User: The target is a PAAR domain-containing protein from Pseudomonas, or possibly one domain of it. What is the site like for this 67-residue minibinder?

Target sequence: MAYAVREGDPTSTGGFVISASGTQLIEERRLARMGDPVWCPACEKVGYIAQGNPTFIDEYVAVATHGHEVQCDCDRGTHTLIASQQSHAADMDAAIEIPPDMATEAKLRAEKMTQARKAG

Starting binder sequence: EIRRTERELRRAMRMMHLLIREYRRVLRANGGNEHAPEAMRVARALVEDMYRIFLLKKRLRRLRAAQ

Co-folded model of the target and the binder:
């Protein structure tokens, strides 16, 4: 089932969604969307959500659903998102890729967050 | 220029609502097969429209900041 991913949800490899940009709350946590930052413990860097479900669009950006992939310095497919709720799902299990310029902005934001975490 | 960009943005937003509806219809009609030719065609249109909305919002922010 294509359950919606939310702020704080884990990845398959021990990471988590750091901050979610969705405009809707499901059980008091924001929907995560393509481009949102995700911690990658393997890289020790912040990555971003690289996919979204085309049947679940929040304010013109696709929502990430269970199984969608993260982009970091690892190969695509190494890390997938795990939805922590089963009350809200996209109509169908599907994925589209983040557009290039959105990916560029997501990467720059993730790099800023990585540096901020290391500066502490 | 701001008014033109706002009109383009509204048009792209309306198009996205139509494309989302069409994608749901096509995907159901094909048994959930996102690789069906019609499903792929609508998905491509969705991605292109999402990208256009992203660029238009960015342009509008830039134009409004450059008073």

Model: The site is mostly loops, around target Pro54 to Ala62 and Asp91 to Pro99, with a helix contributing Asp101, Met102 and Glu105. The binder meets it with two helices and their connecting loop. All structures and binding effects here are predictions, and none of these binders has been made or assayed. Each mutant is compared with the parent sequence, meaning the best design so far.

User: What does M13L do? Binder Met13, in the first helix, rests against target Tyr60.

Model: This mutant is expected to be a much weaker binder. It has no reliable pose, so its contacts are unknown. Leucine is also hydrophobic, but its shorter, branched side chain may fit the ring less well.

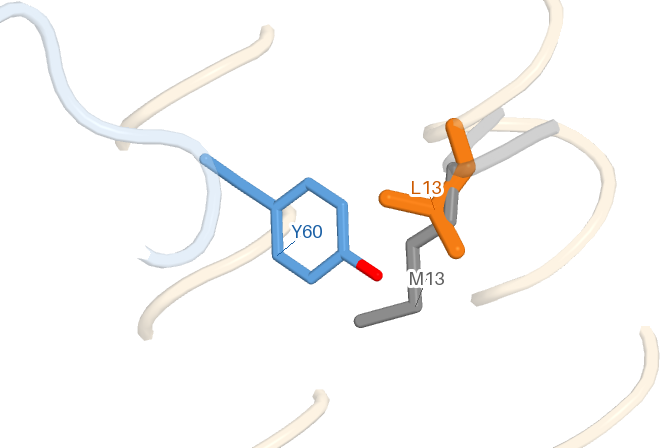
M13L is shown beside target Tyr60, with the old side chain gray, the new one orange and the target blue. These views use one predicted model apiece and draw its polar contacts as dashes; a bond that most other predictions lack is treated as absent in the text.

User: In the second helix, binder Phe54 lies against target Met102 and Glu105. What about F54I?

Model: A weaker binder is expected. The complex cannot be placed with confidence, but isoleucine plausibly covers less of the target helix than a broad aromatic ring does.

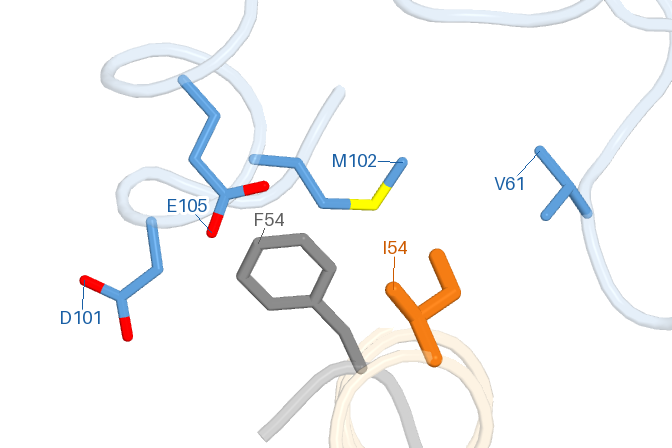
F54I appears with target Val61, Asp101, Met102 and Glu105.

User: And M13V, back at the methionine touching target Tyr60?

Model: The valine mutant is expected to bind more weakly. Its pose is also uncertain, so it is only an inference that the contact needs methionine's reach and flexibility.

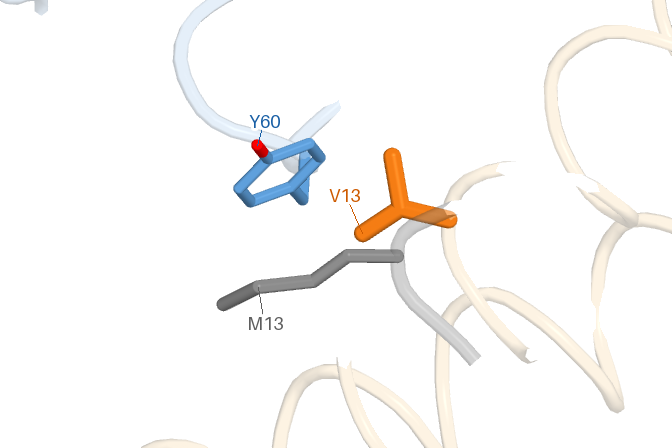
M13V is drawn next to target Tyr60.

User: Binder Leu27, in the first helix, contacts target Met92. How does L27M fare?

Model: It is expected to be a much stronger binder and becomes the parent sequence. Met27 still meets target Met92. Binder Tyr23 gains target Ala94 as binder Glu34 loses it, and binder Val47 reaches target Pro99. A flexible side chain may let the helices settle better against this loop.

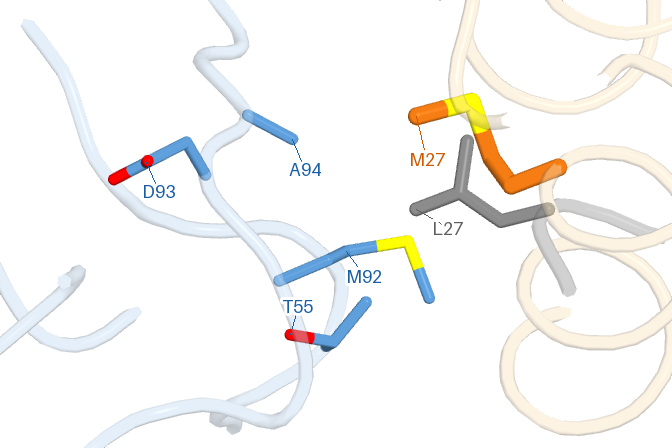
L27M is shown among target Thr55, Met92, Asp93 and Ala94.

User: Binder Arg24 hydrogen-bonds to the backbone of target Thr55 and forms a salt bridge with target Asp91. What follows from R24T?

Model: The expectation is a weaker binder. Thr24 makes no lasting target contact, and the salt bridge from binder Arg28 to target Asp91 also disappears. Threonine is uncharged and probably too short to span the gap.

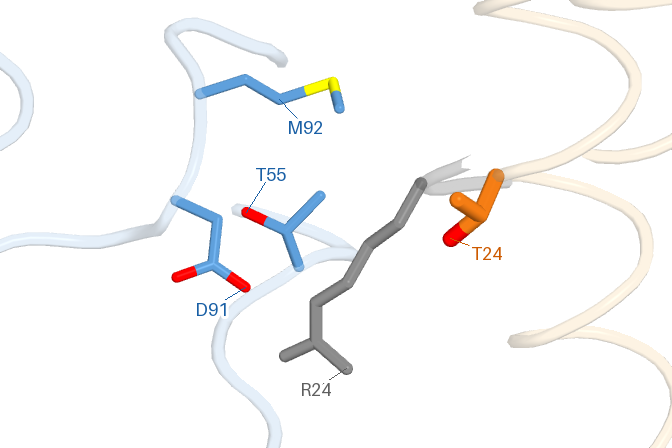
R24T appears with target Thr55, Asp91 and Met92.

User: What does F54I do with binder Met27 in place? The ring still touches target Met102 and Glu105.

Model: Here too it is expected to give a weaker binder. Ile54 contacts target Val61 instead, which apparently does not make up for leaving the target helix.

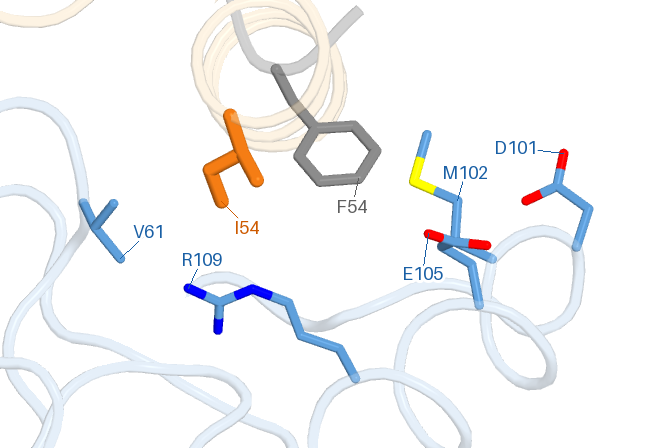
F54I is drawn with target Val61, Asp101, Met102, Glu105 and Arg109.

User: Binder Ile20, in the first helix, sits against target Ile57. What happens with I20V?

Model: This mutant is expected to be a stronger binder, so Val20 joins Met27 in the parent sequence. Valine only grazes target Pro54, Thr55 and Ile57, and binder Arg28 loses its salt bridge to target Asp91. The contacts do not explain the gain, though a smaller side chain might ease crowding.

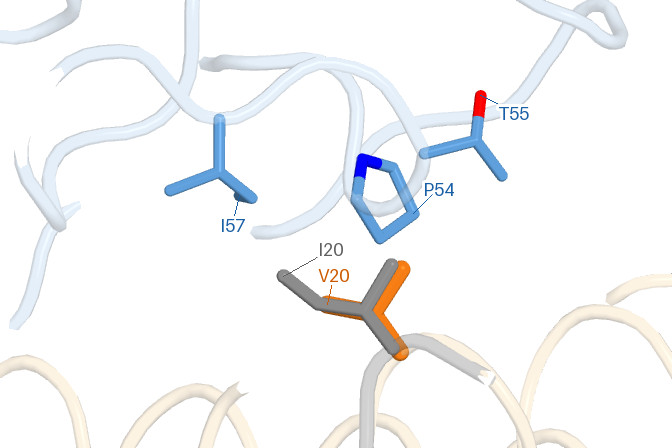
I20V is shown near target Pro54, Thr55 and Ile57.

User: How about H17M, where the binder's histidine leans on target Tyr60?

Model: Binding is expected to weaken. Met17 keeps the Tyr60 contact, while packing shifts elsewhere, with binder Phe54 losing target Met102. The flat, polar histidine ring may suit the tyrosine better.

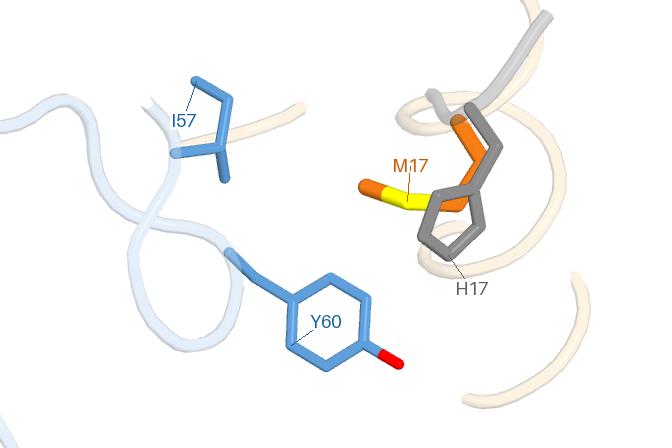
H17M appears beside target Ile57 and Tyr60.

User: In the binder's loop, Glu34 hydrogen-bonds to the backbone of target Ala95. What does E34W bring?

Model: It is expected to make a weaker binder. Trp34 lies against target Ala94 and Ala95, but the hydrogen bond is gone, and binder Tyr23 loses target Thr55. The added surface seems a poor trade for a polar anchor on the backbone.

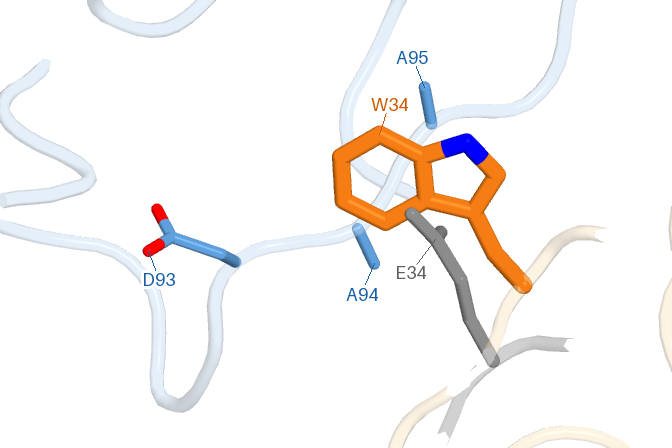
E34W is drawn with target Asp93, Ala94 and Ala95.

User: What if F54L replaces the binder ring that meets target Met102 and Glu105?

Model: The result is expected to be a weaker binder. Leu54 loses both contacts and merely brushes target Val61. As with isoleucine, hydrophobicity alone seems insufficient without the ring's size and shape.

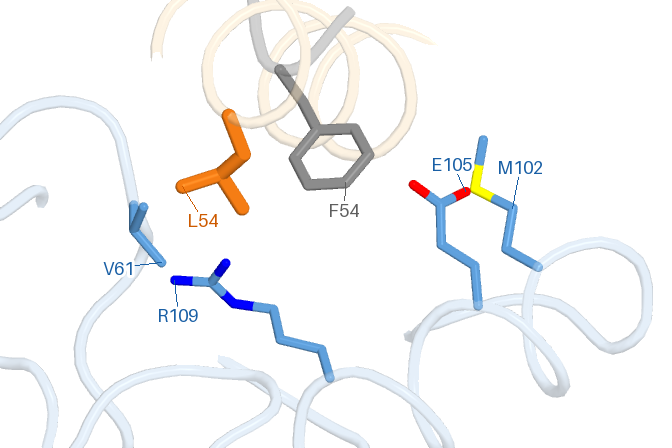
F54L is shown with target Val61, Met102, Glu105 and Arg109.

User: Binder Ile53 touches target Tyr60 from the second helix. What is the effect of I53P?

Model: A much weaker binder is expected, and no dependable pose emerges. Proline lacks the backbone hydrogen that helical bonding needs, so it probably distorts the helix beside Tyr60.

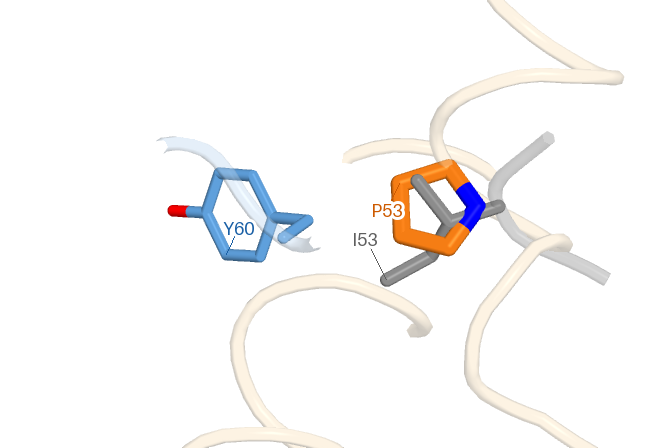
I53P is laid onto the parent sequence's pose, next to target Tyr60.

User: And M13F, putting a ring where binder Met13 meets target Tyr60?

Model: This replacement is expected to weaken binding greatly. Phe13 still touches Tyr60, but binder Tyr51 loses its packing against target Pro99 and Asp101. The rigid ring may shift the whole binder. Together with leucine and valine, it suggests that this position prefers a slender, unbranched side chain.

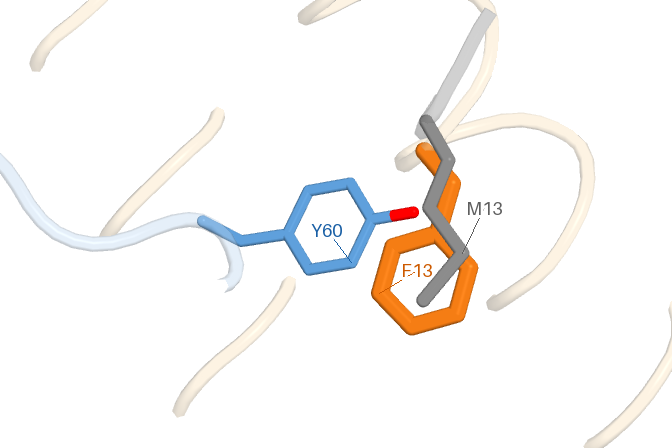
M13F appears alongside target Tyr60.

User: Binder Lys57, in the second helix, only skims target Glu59 and Tyr60. What about K57Y?

Model: That mutant is expected to be a much weaker binder. Tyr57 makes the same marginal contacts, while binder Arg44 gains target Pro99 and Asp101 and binder Tyr51 loses its packing on both. Removing a positive charge near Glu59 may matter, but the local contacts do not account for so large a drop.

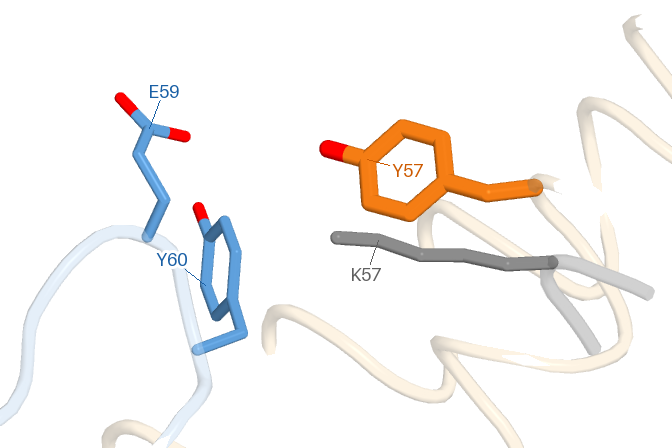
K57Y is drawn near target Glu59 and Tyr60.

User: Binder Leu46, also in the second helix, has only light contact with target Pro54 and Ile96. How does L46F do?

Model: It is expected to bind more weakly. Phe46 presses against target Pro54, Ile57, Ala62 and Ile96, yet binder Arg24 and Tyr51 lose some of their packing. Extra bulk in the middle of the interface may disturb the fit on either side.

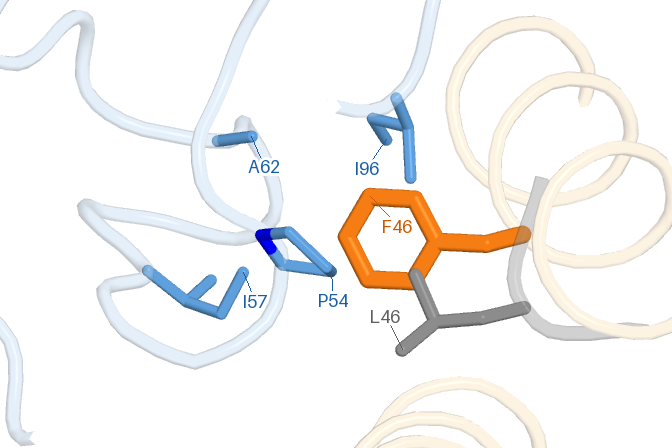
L46F is shown among target Pro54, Ile57, Ala62 and Ile96.

User: What does R24Y do to the binder arginine linking target Asp91 and the Thr55 backbone?

Model: Weaker binding is expected. Tyr24 keeps the backbone hydrogen bond, makes another to Asp91 and lies against target Thr55, Asp91 and Met92. Like threonine, however, it cannot form the salt bridge, which suggests that the charge matters.

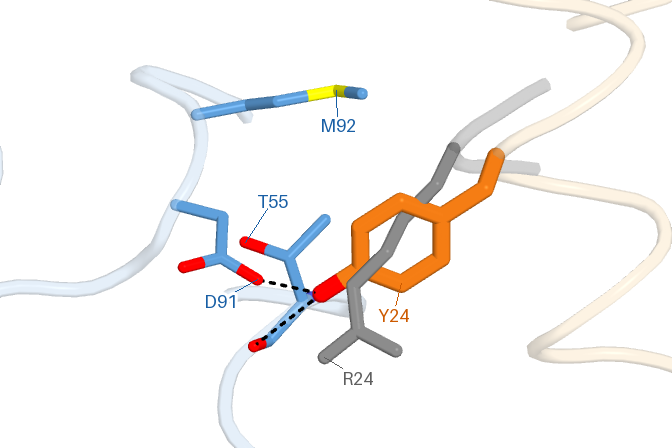
R24Y appears with target Thr55, Asp91 and Met92.

User: In the second helix, binder Met50 nestles against target Met34, Val61 and Ala62. What happens with M50Q?

Model: The glutamine mutant is expected to be a weaker binder. Gln50 retains Val61 and hydrogen-bonds to the Ala62 backbone, but loses Met34. That bond probably does not repay the cost of burying an amide in a hydrophobic patch.

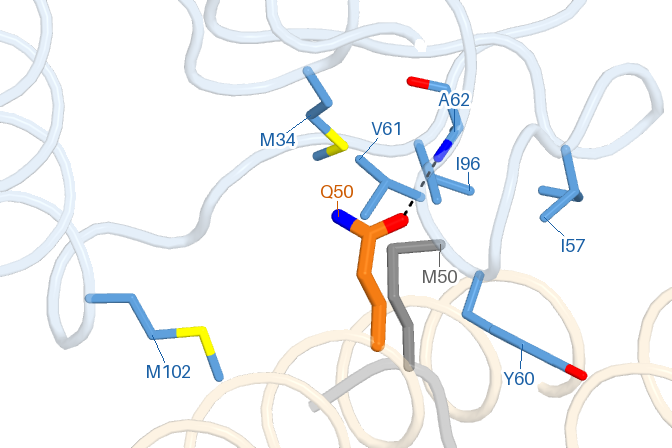
M50Q is drawn with nearby target residues, including Met34, Val61 and Ala62.

User: Next to it, binder Tyr51 touches target Pro99 and hydrogen-bonds to target Asp101. What about Y51R?

Model: A stronger binder is expected, and Arg51 enters the parent sequence. It lies against both residues and forms a salt bridge with Asp101, while binder Met50 trades target Met34 for Pro99. Arginine's long stem likely preserves the packing as its charged tip complements the aspartate.

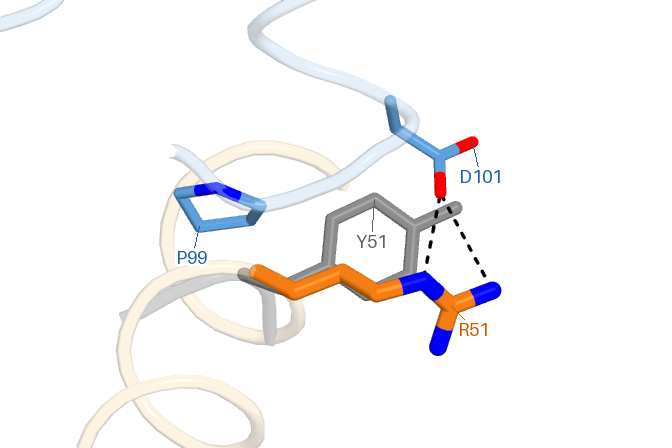
Y51R is shown beside target Pro99 and Asp101.

User: How does L46V fare, given that binder Leu46 just brushes target Pro54 and Ile96?

Model: It is expected to bind about as well, and the parent sequence keeps leucine. Val46 only grazes Ile96, and binder Met50 picks up target Ala62. Trimming a side chain with so little contact apparently costs little.

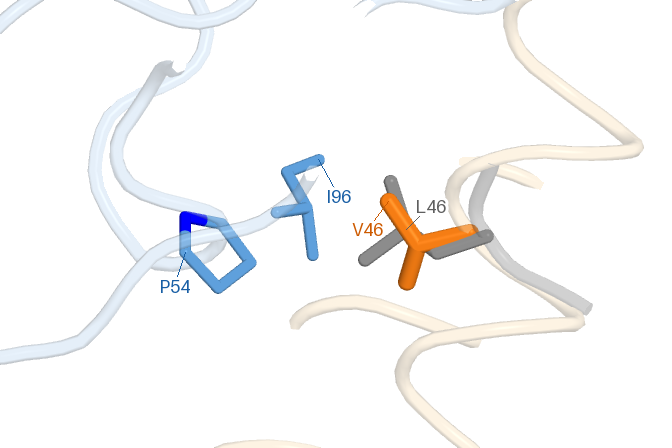
L46V appears near target Pro54 and Ile96.

User: Binder Glu8, in the first helix, has no persistent contact with the target. What does E8K change?

Model: Expected binding is essentially unchanged, and the replacement is not carried forward. Lys8 also stays clear of the target, although binder Met50 gains target Ala62. The reversed charge is probably too distant to matter.

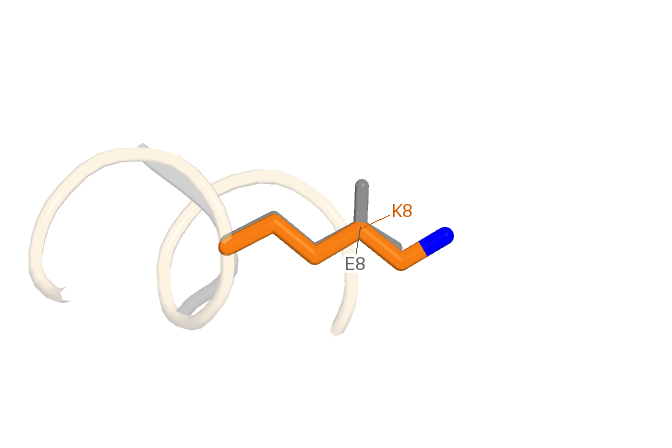
E8K is shown with no target residue close enough to draw.

User: Which design comes out best overall?

Model: The one carrying L27M, I20V and Y51R, which is expected to be a much stronger binder than the start and has a confidently predicted interface.

Final binder sequence: EIRRTERELRRAMRMMHLLVREYRRVMRANGGNEHAPEAMRVARALVEDMRRIFLLKKRLRRLRAAQ

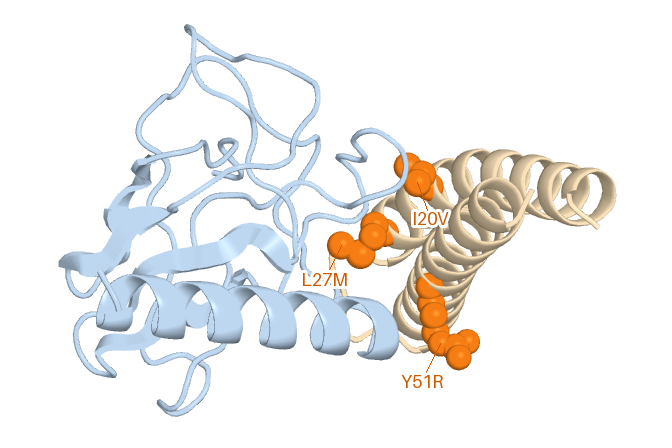
The whole final complex shows the target in pale blue and the binder in pale orange, with Val20, Met27 and Arg51 as orange spheres.

User: What does this target want from a binder?

Model: The predictions favor closely fitted hydrophobic packing flanked by positive charges. Binder Met13, Met16, His17 and Ile53 gather around target Tyr60, with methionine preferred at 13 and histidine at 17. Binder Tyr23 covers target Pro54, Thr55 and Ala94, and a flexible binder Met27 suits target Met92. The binder's nonpolar Val47 and Met50 together cover target Val61, Ile96 and Pro99, while its aromatic Phe54 meets the target helix.

Binder Arg24, Arg51 and Lys58 pair with target Asp91, Asp101 and Glu105, respectively, and binder Glu34 holds the backbone of target Ala95. The predictions also favor the smaller valine at binder position 20 and lysine at 57, though neither makes much contact.

In the binder, they argue against branched or aromatic side chains at 13, neutral ones at 24, a bulky ring at 34 or 46, a polar amide at 50, proline at 53 and smaller aliphatic residues at 54. Extra contacts alone do not ensure stronger predicted binding, especially when they cost a salt bridge or displace packing elsewhere.